Mutating a nanobody against an IS3/IS911 transposase

The target, a Bacteroidota IS3/IS911 family transposase or one domain of it: MINFNSYNDEKKQKKIYIAFKTKVAIEASRERETLSELAKRFEIHPNQISIWKREFLDNAENAFASKNKKEDTDNQVDKLYQKIGQLEMENDFLKKSYLKIKP

The starting nanobody: QVQLVEYGGGSVQAGGYLRLSCVASGSTRSIVWMGWYRQAPGKERELVASIILDGGTNYADSVKGRFTISRDNAKNTVYLQMNSLKPEDTAVYYCAARSFADWDRRYWGQGTQVTVSS

Predicted starting complex, target first:
């Protein structure tokens, strides 16, 4: 049985943990400290810091790939206009059918 | 405020084992790191083992292969399984937690005595 408060607490903890990993990865990416120095300061295994740094840097290109997200949005707008057009055609059909029945 | 309570300390013969536990309560949502320190008489407090939320662990060289840290996130509890105990492991063991919000601050338990006799 899942407690609603327990579920919300888990969501908040995961969000805070993501922020923590981001902070560590940013500190490592600044290259002001060696992995050994960071591991000592954070008291986390240096392999873990290295993994988070790599994941952060490997995904940094996505910040500059927002053009692809804009293209996906433009496709969604196009789909909405197609749907609007279809609904207008269906409305016109229904109006014609109503007028034929009306005495 | 985070409160930490340690359990499981005691006296054992060399070669024996003990299991410590630490229960966290209070404002535990921002805790992303938990660990164990120890302090022998006349020595500085040293990190023994730590664990982060993903389960990643870190150990002092002197305990690798003998001690295992683990965490039950649902209970906000961390465990230290201590095997193949040596007289050199005799110390007061302290549970600690660190939060993301004030990483420079550690929350401490009261400590539990572990004594390993020859």
């Amino acid at each position: 049985m899942i407690n609603f408060n327990s579920y919300n607490d888990e969501k908040k903890q995961k969000k805070i943990y993501i922020a923590f990993k981001t902070k560590v990865a940013i500190e490592a990416s600044r290259e002001r400290e060696t992995l050994s120095e960071l591991a000592k300061r954070f008291e986390i295994h240096p392999n873990q810091i290295s993994i988070w740094k790599r994941e952060f840097l490997d995904n940094a290109e996505n910040a500059f790939a927002s053009k692809n997200k804009k293209e996906d949005t433009d496709n969604q707008v196009d789909k909405l206009y197609q749907k609007i057009g279809q609904l207008e055609m269906e409305n016109d059909f229904l109006k014609k059918s109503y007028l034929k029945i009306k005495p | 405020q985070v409160q930490l309570v340690e359990y499981g300390g005691g006296s054992v013969q060399a070669g024996g084992y003990l299991r410590l536990s630490c229960v966290a309560s209070g404002s535990t949502r921002s805790i992303v790191w938990m660990g164990w320190y120890r302090q022998a008489p006349g020595k500085e407090r040293e990190l023994v083992a730590s664990i982060i939320l993903d389960g990643g662990t870190n150990y002092a060289d002197s305990v690798k292969g003998r001690f295992t840290i683990s965490r039950d996130n649902a209970k906000n509890t961390v465990y230290l399984q201590m095997n193949s105990l040596k007289p050199e492991d005799t110390a007061v063991y302290y549970c600690a937690a660190r939060s993301f919000a004030d990483w420079d601050r550690r929350y401490w338990g009261q400590g539990t005595q572990v004594t390993v006799s020859s």

Both chains are numbered sequentially, without an antibody numbering scheme. The site on the target includes a helical stretch from D9 to K23, a segment from R41 to H45 that runs from helix into loop, and helical Q48 and W52. All structures here are model-generated, and all effects on binding are predictions from scoring them, not measurements. Each mutant is compared with its parent, the best design so far.

1. What does W33Y do in CDR1? The tryptophan lies against target E43 and hydrogen-bonds to its backbone. The mutant ranks far worse, and the model cannot place it confidently. Tyrosine probably cannot reproduce the indole's combination of broad surface and well-placed donor.

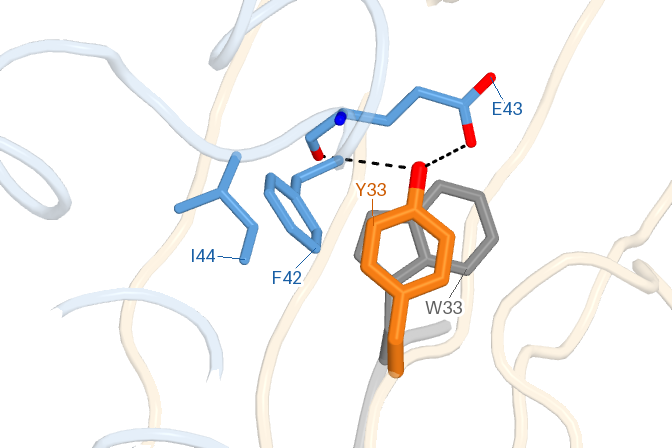
W33Y beside target F42, E43 and I44, with the old side chain gray, the new one orange and target residues blue. Only one of the repeated predictions is pictured each time, with dashes for its possible hydrogen bonds; the text goes by what most predictions agree on, which may be fewer bonds.

2. How does R98Y fare in CDR3? The arginine forms a salt bridge with target E43 and a hydrogen bond to the backbone of target R41. This mutation is expected to hurt badly. No reliable pose emerges, plausibly because the acidic E43 loses a positive partner.

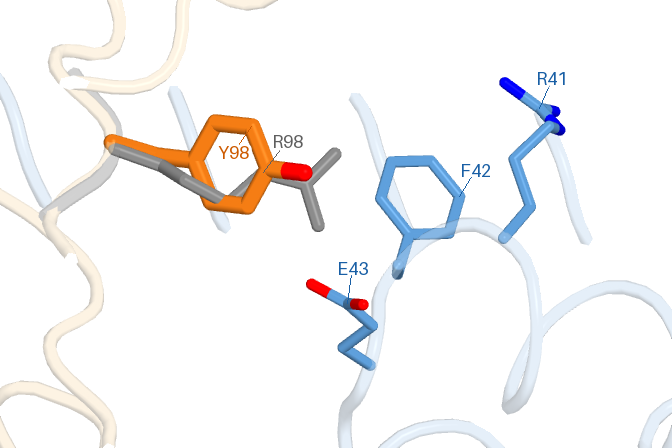
R98Y laid onto the parent's pose, with target R41, F42 and E43.

3. What happens with R29Y and S30G together? In CDR1, R29 pairs with target D9 but also rests against the like-charged K12, while S30 touches target I16. The mutant ranks better and becomes the parent. Y29 lies along target K12 and I16, and G30 only grazes I16. Relieving repulsion may outweigh losing the salt bridge, though neither mutation can be credited alone.

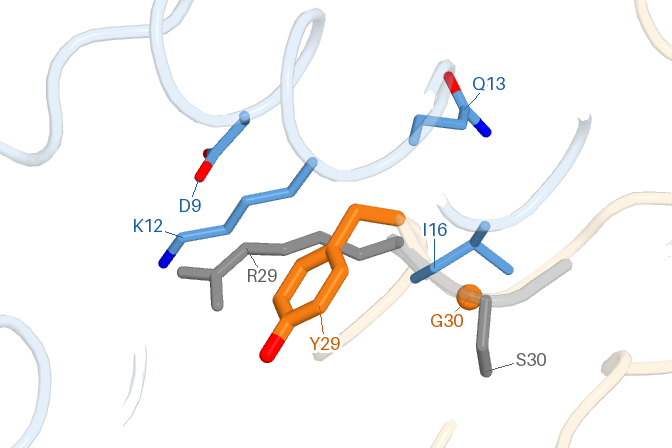
R29Y and S30G with target D9, K12, Q13 and I16.

4. What about W103Y in CDR3? The tryptophan sits against target F20 and F42. The mutant is superior by the score and is carried forward. Tyrosine keeps both aromatic contacts and adds a hydrogen bond to the F42 backbone, the likely source of the gain. Binder Y29 also picks up target Q13.

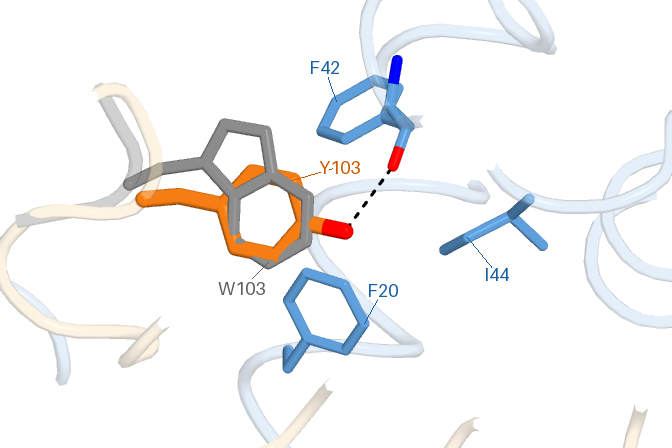
W103Y with target F20, F42 and I44, the old binder laid onto the new pose.

5. How do L53S and S99N combine? L53, in CDR2, contacts target Q13 and Y17, while S99, in CDR3, has no steady partner. The pair is much less likely to bind, by the model. S53 reaches only Y17, and N99 stays unengaged. Binder R98 loses its salt bridge, and Y103 loses both target F20 and its hydrogen bond. Either mutation could be responsible.

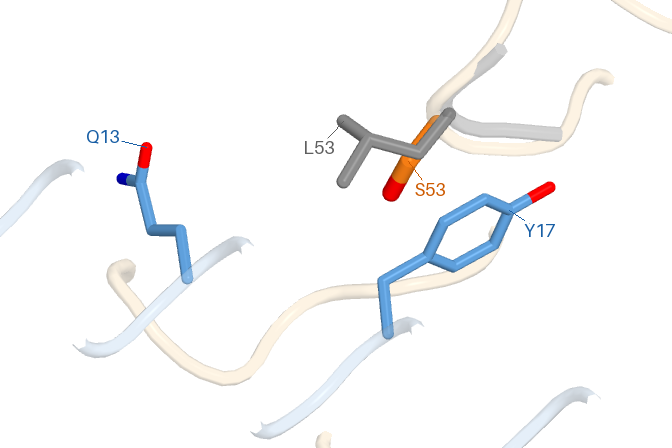
L53S with target Q13 and Y17.

6. Does S27T matter? This CDR1 serine makes no lasting contact with the target. The mutant ranks about level, so the parent stays. Threonine makes none either, which probably explains the tie.

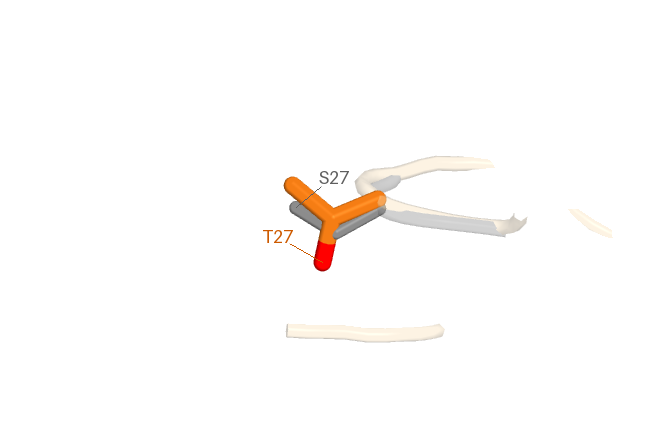
S27T, with the old binder laid onto the new pose and no target residue near enough to draw.

7. What comes of V32M in CDR1? The valine nestles against target Y17 and F20. The mutant is far inferior by the score. Methionine keeps Y17 but trades F20 for Q13 and I16, suggesting that a short, branched side chain fits these rings better than a long, flexible one.

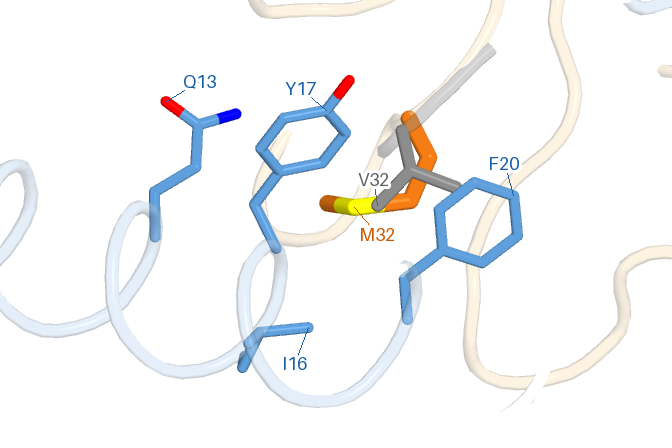
V32M with target Q13, I16, Y17 and F20.

8. What if A101V accompanies Y103W in CDR3? A101 has no steady contact, while Y103 touches target F20 and F42 and bonds to the F42 backbone. Together they are expected to hurt a great deal. V101 finds no partner, and W103 keeps the packing without the hydrogen bond. Undoing mutant 4 likely explains some of the drop, but valine's share is uncertain.

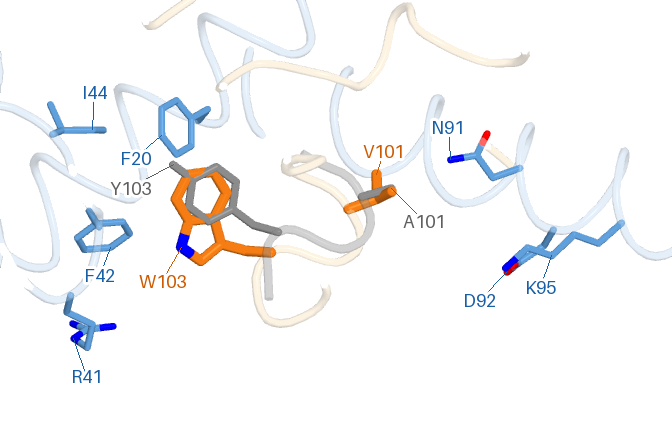
Y103W and A101V with target F20, R41, F42, I44, N91, D92 and K95.

9. And I52L with Y103W? Binder I52, in CDR2, meets target I44, Q48 and W52, and Y103 holds target F20 and F42 as before. This mutant ranks worse. Leucine misses Q48 and tryptophan again lacks the hydrogen bond, although the backbone of binder I31 gains one to target Q13. Both losses may contribute.

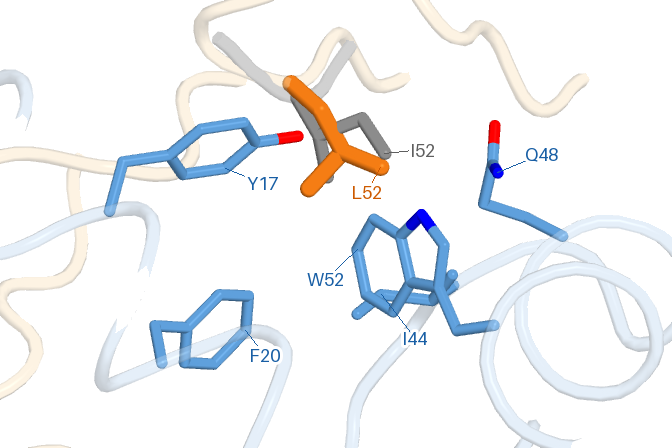
I52L with target Y17, F20, I44, Q48 and W52.

10. What does Y29L change in CDR1? The tyrosine lies across target K12, Q13 and I16. The mutant is more likely to bind, by the model, and takes over as parent. Leucine touches the same residues, so the contacts alone don't explain the gain. It may simply sit more comfortably on this helix.

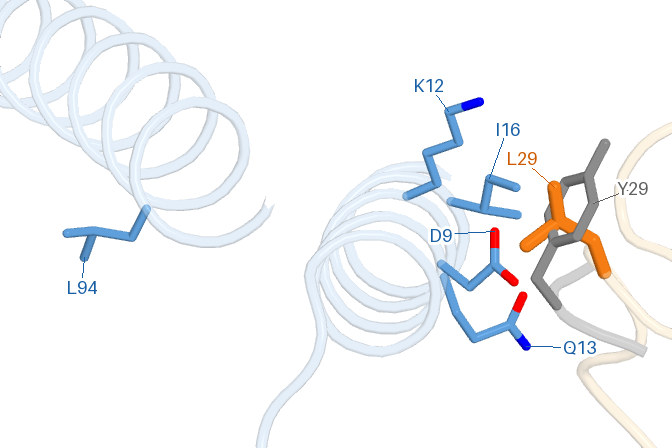
Y29L with target D9, K12, Q13, I16 and L94.

11. How does G30R fare next door? The glycine's backbone now hydrogen-bonds to target Q13. The mutant is inferior by the score. That bond disappears, arginine touches target Y98 near the chain's end, and binder L29 loses target Q13 and I16. A bulky side chain here seems to displace CDR1.

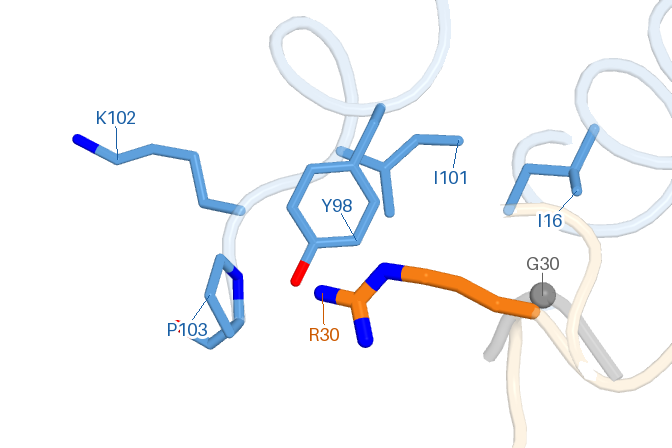
G30R with target I16, Y98, I101, K102 and P103, the old binder laid onto the new pose.

12. What do R98E and Y103V do to CDR3? In this parent both residues bond to the backbone of target F42, with R98 also pairing with E43 and Y103 touching F20 and F42. The mutant ranks far worse, and its pose is uncertain. Glutamate would repel E43, and valine offers neither ring nor hydroxyl, but their effects cannot be separated.

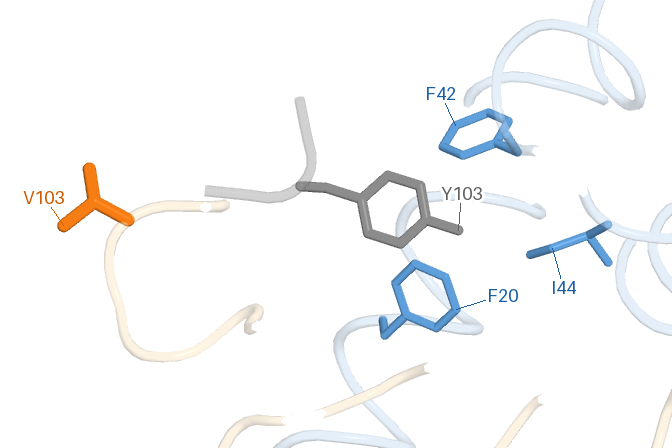
Y103V laid onto the parent's pose, with target F20, F42 and I44.

13. What is the effect of I52G? The isoleucine fills the space by target I44, Q48 and W52. The mutation is expected to hurt severely, and the model settles on no trustworthy pose. Removing the side chain presumably leaves this largely hydrophobic patch uncovered.

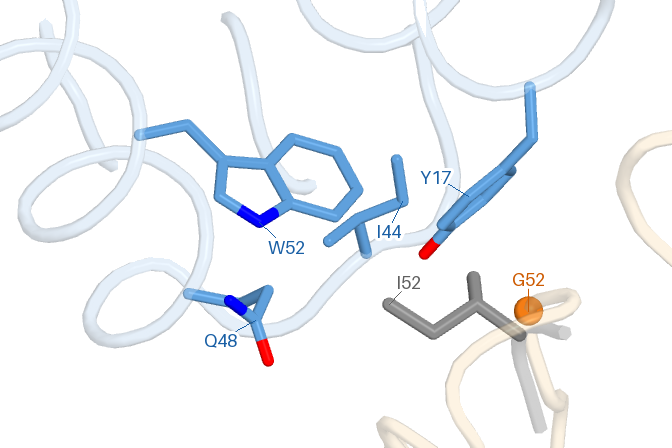
I52G with target Y17, I44, Q48 and W52.

14. How does D54I compare in CDR2? The aspartate rests on target Y17 and hydrogen-bonds to it. The mutant is less likely to bind, by the model. Isoleucine touches target Y17 and W52, but the hydrogen bond is gone and binder L53 loses target Q13. The extra hydrophobic contact apparently doesn't compensate.

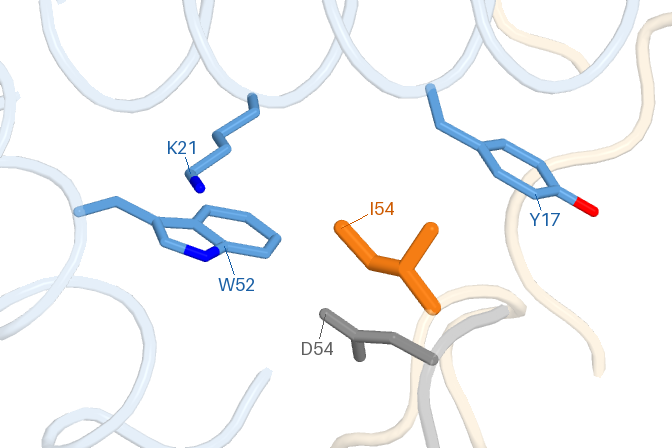
D54I with target Y17, K21 and W52.

15. What about G30L? The glycine, again, bonds through its backbone to target Q13. The mutant ranks much worse. Leucine contacts target Q13, I16 and Y17, but the bond is lost and binder L29 comes off K12, Q13 and I16. As with arginine, bulk at position 30 appears to cost its neighbor's packing.

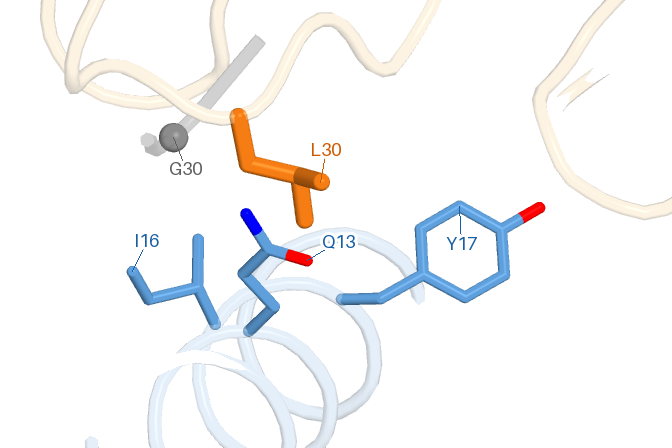
G30L with target Q13, I16 and Y17.

16. What does I52L do alone? The parent's isoleucine still meets target I44, Q48 and W52. By the score, the mutant is far inferior. Leucine keeps those partners this time, yet binder L29 loses target Q13 and I16, and binder Y103 loses F20. The different branching may shift how the whole nanobody sits.

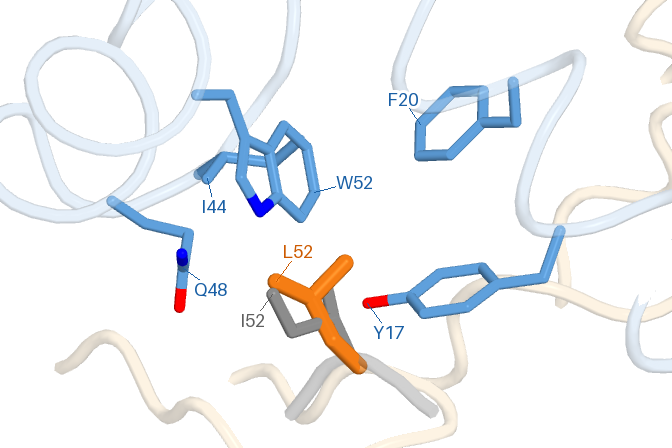
I52L with target Y17, F20, I44, Q48 and W52.

17. Does R106Y make a difference in CDR3? The arginine forms a salt bridge with target E43. The mutant ranks about the same, and the parent is kept. Tyrosine lies against E43 and hydrogen-bonds to it, apparently a fair exchange for the charge.

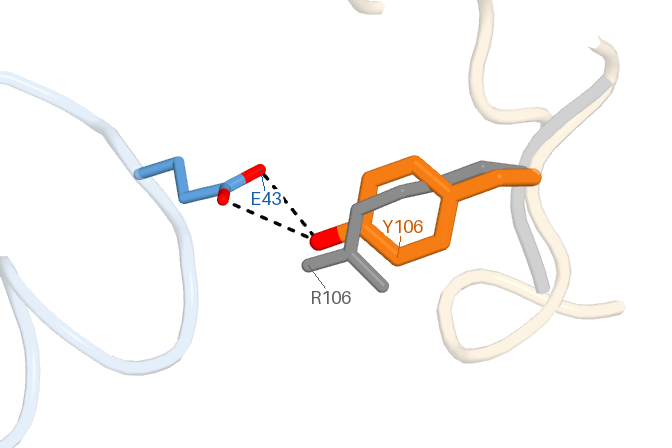
R106Y with target E43, the old binder laid onto the new pose.

The best design is mutant 10, which carries R29L, S30G and W103Y. It ranks far better than the start and has a confidently predicted interface.

Its sequence: QVQLVEYGGGSVQAGGYLRLSCVASGSTLGIVWMGWYRQAPGKERELVASIILDGGTNYADSVKGRFTISRDNAKNTVYLQMNSLKPEDTAVYYCAARSFADYDRRYWGQGTQVTVSS

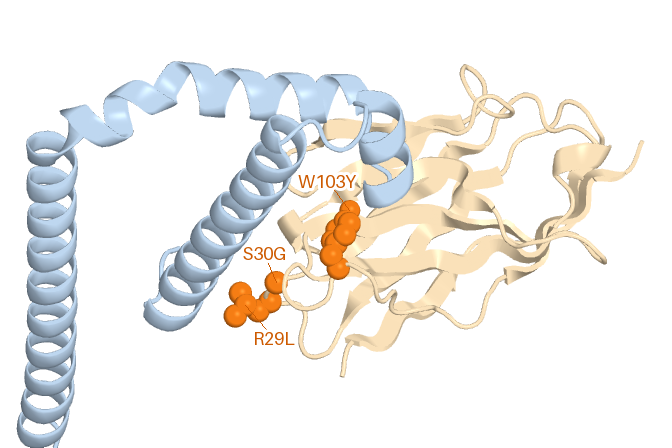
The final complex, with the target pale blue, the binder pale orange and side chains that differ from the start as orange spheres.

What does this target want? The predictions favor surrounding its E43 with the binder's W33, Y37, L47, S50, R98 and R106. Tryptophan at 33 and arginine at 98 look especially important, while 106 also accepts tyrosine.

Along the target's K12 to K23 helix, the model prefers leucine at binder position 29, glycine at 30 and a compact valine at 32. The binder's L53 and F100 add hydrophobic packing there, and D54 supplies a hydrogen bond to target Y17. Position 103 does best with tyrosine, which covers target F20 and F42 while bonding to the backbone. Position 52 favors isoleucine against target I44, Q48 and W52.

The predictions argue against bulk at 30, a long side chain at 32, leucine or glycine at 52, and giving up the polar contacts at 54, 98 or 103 for packing alone.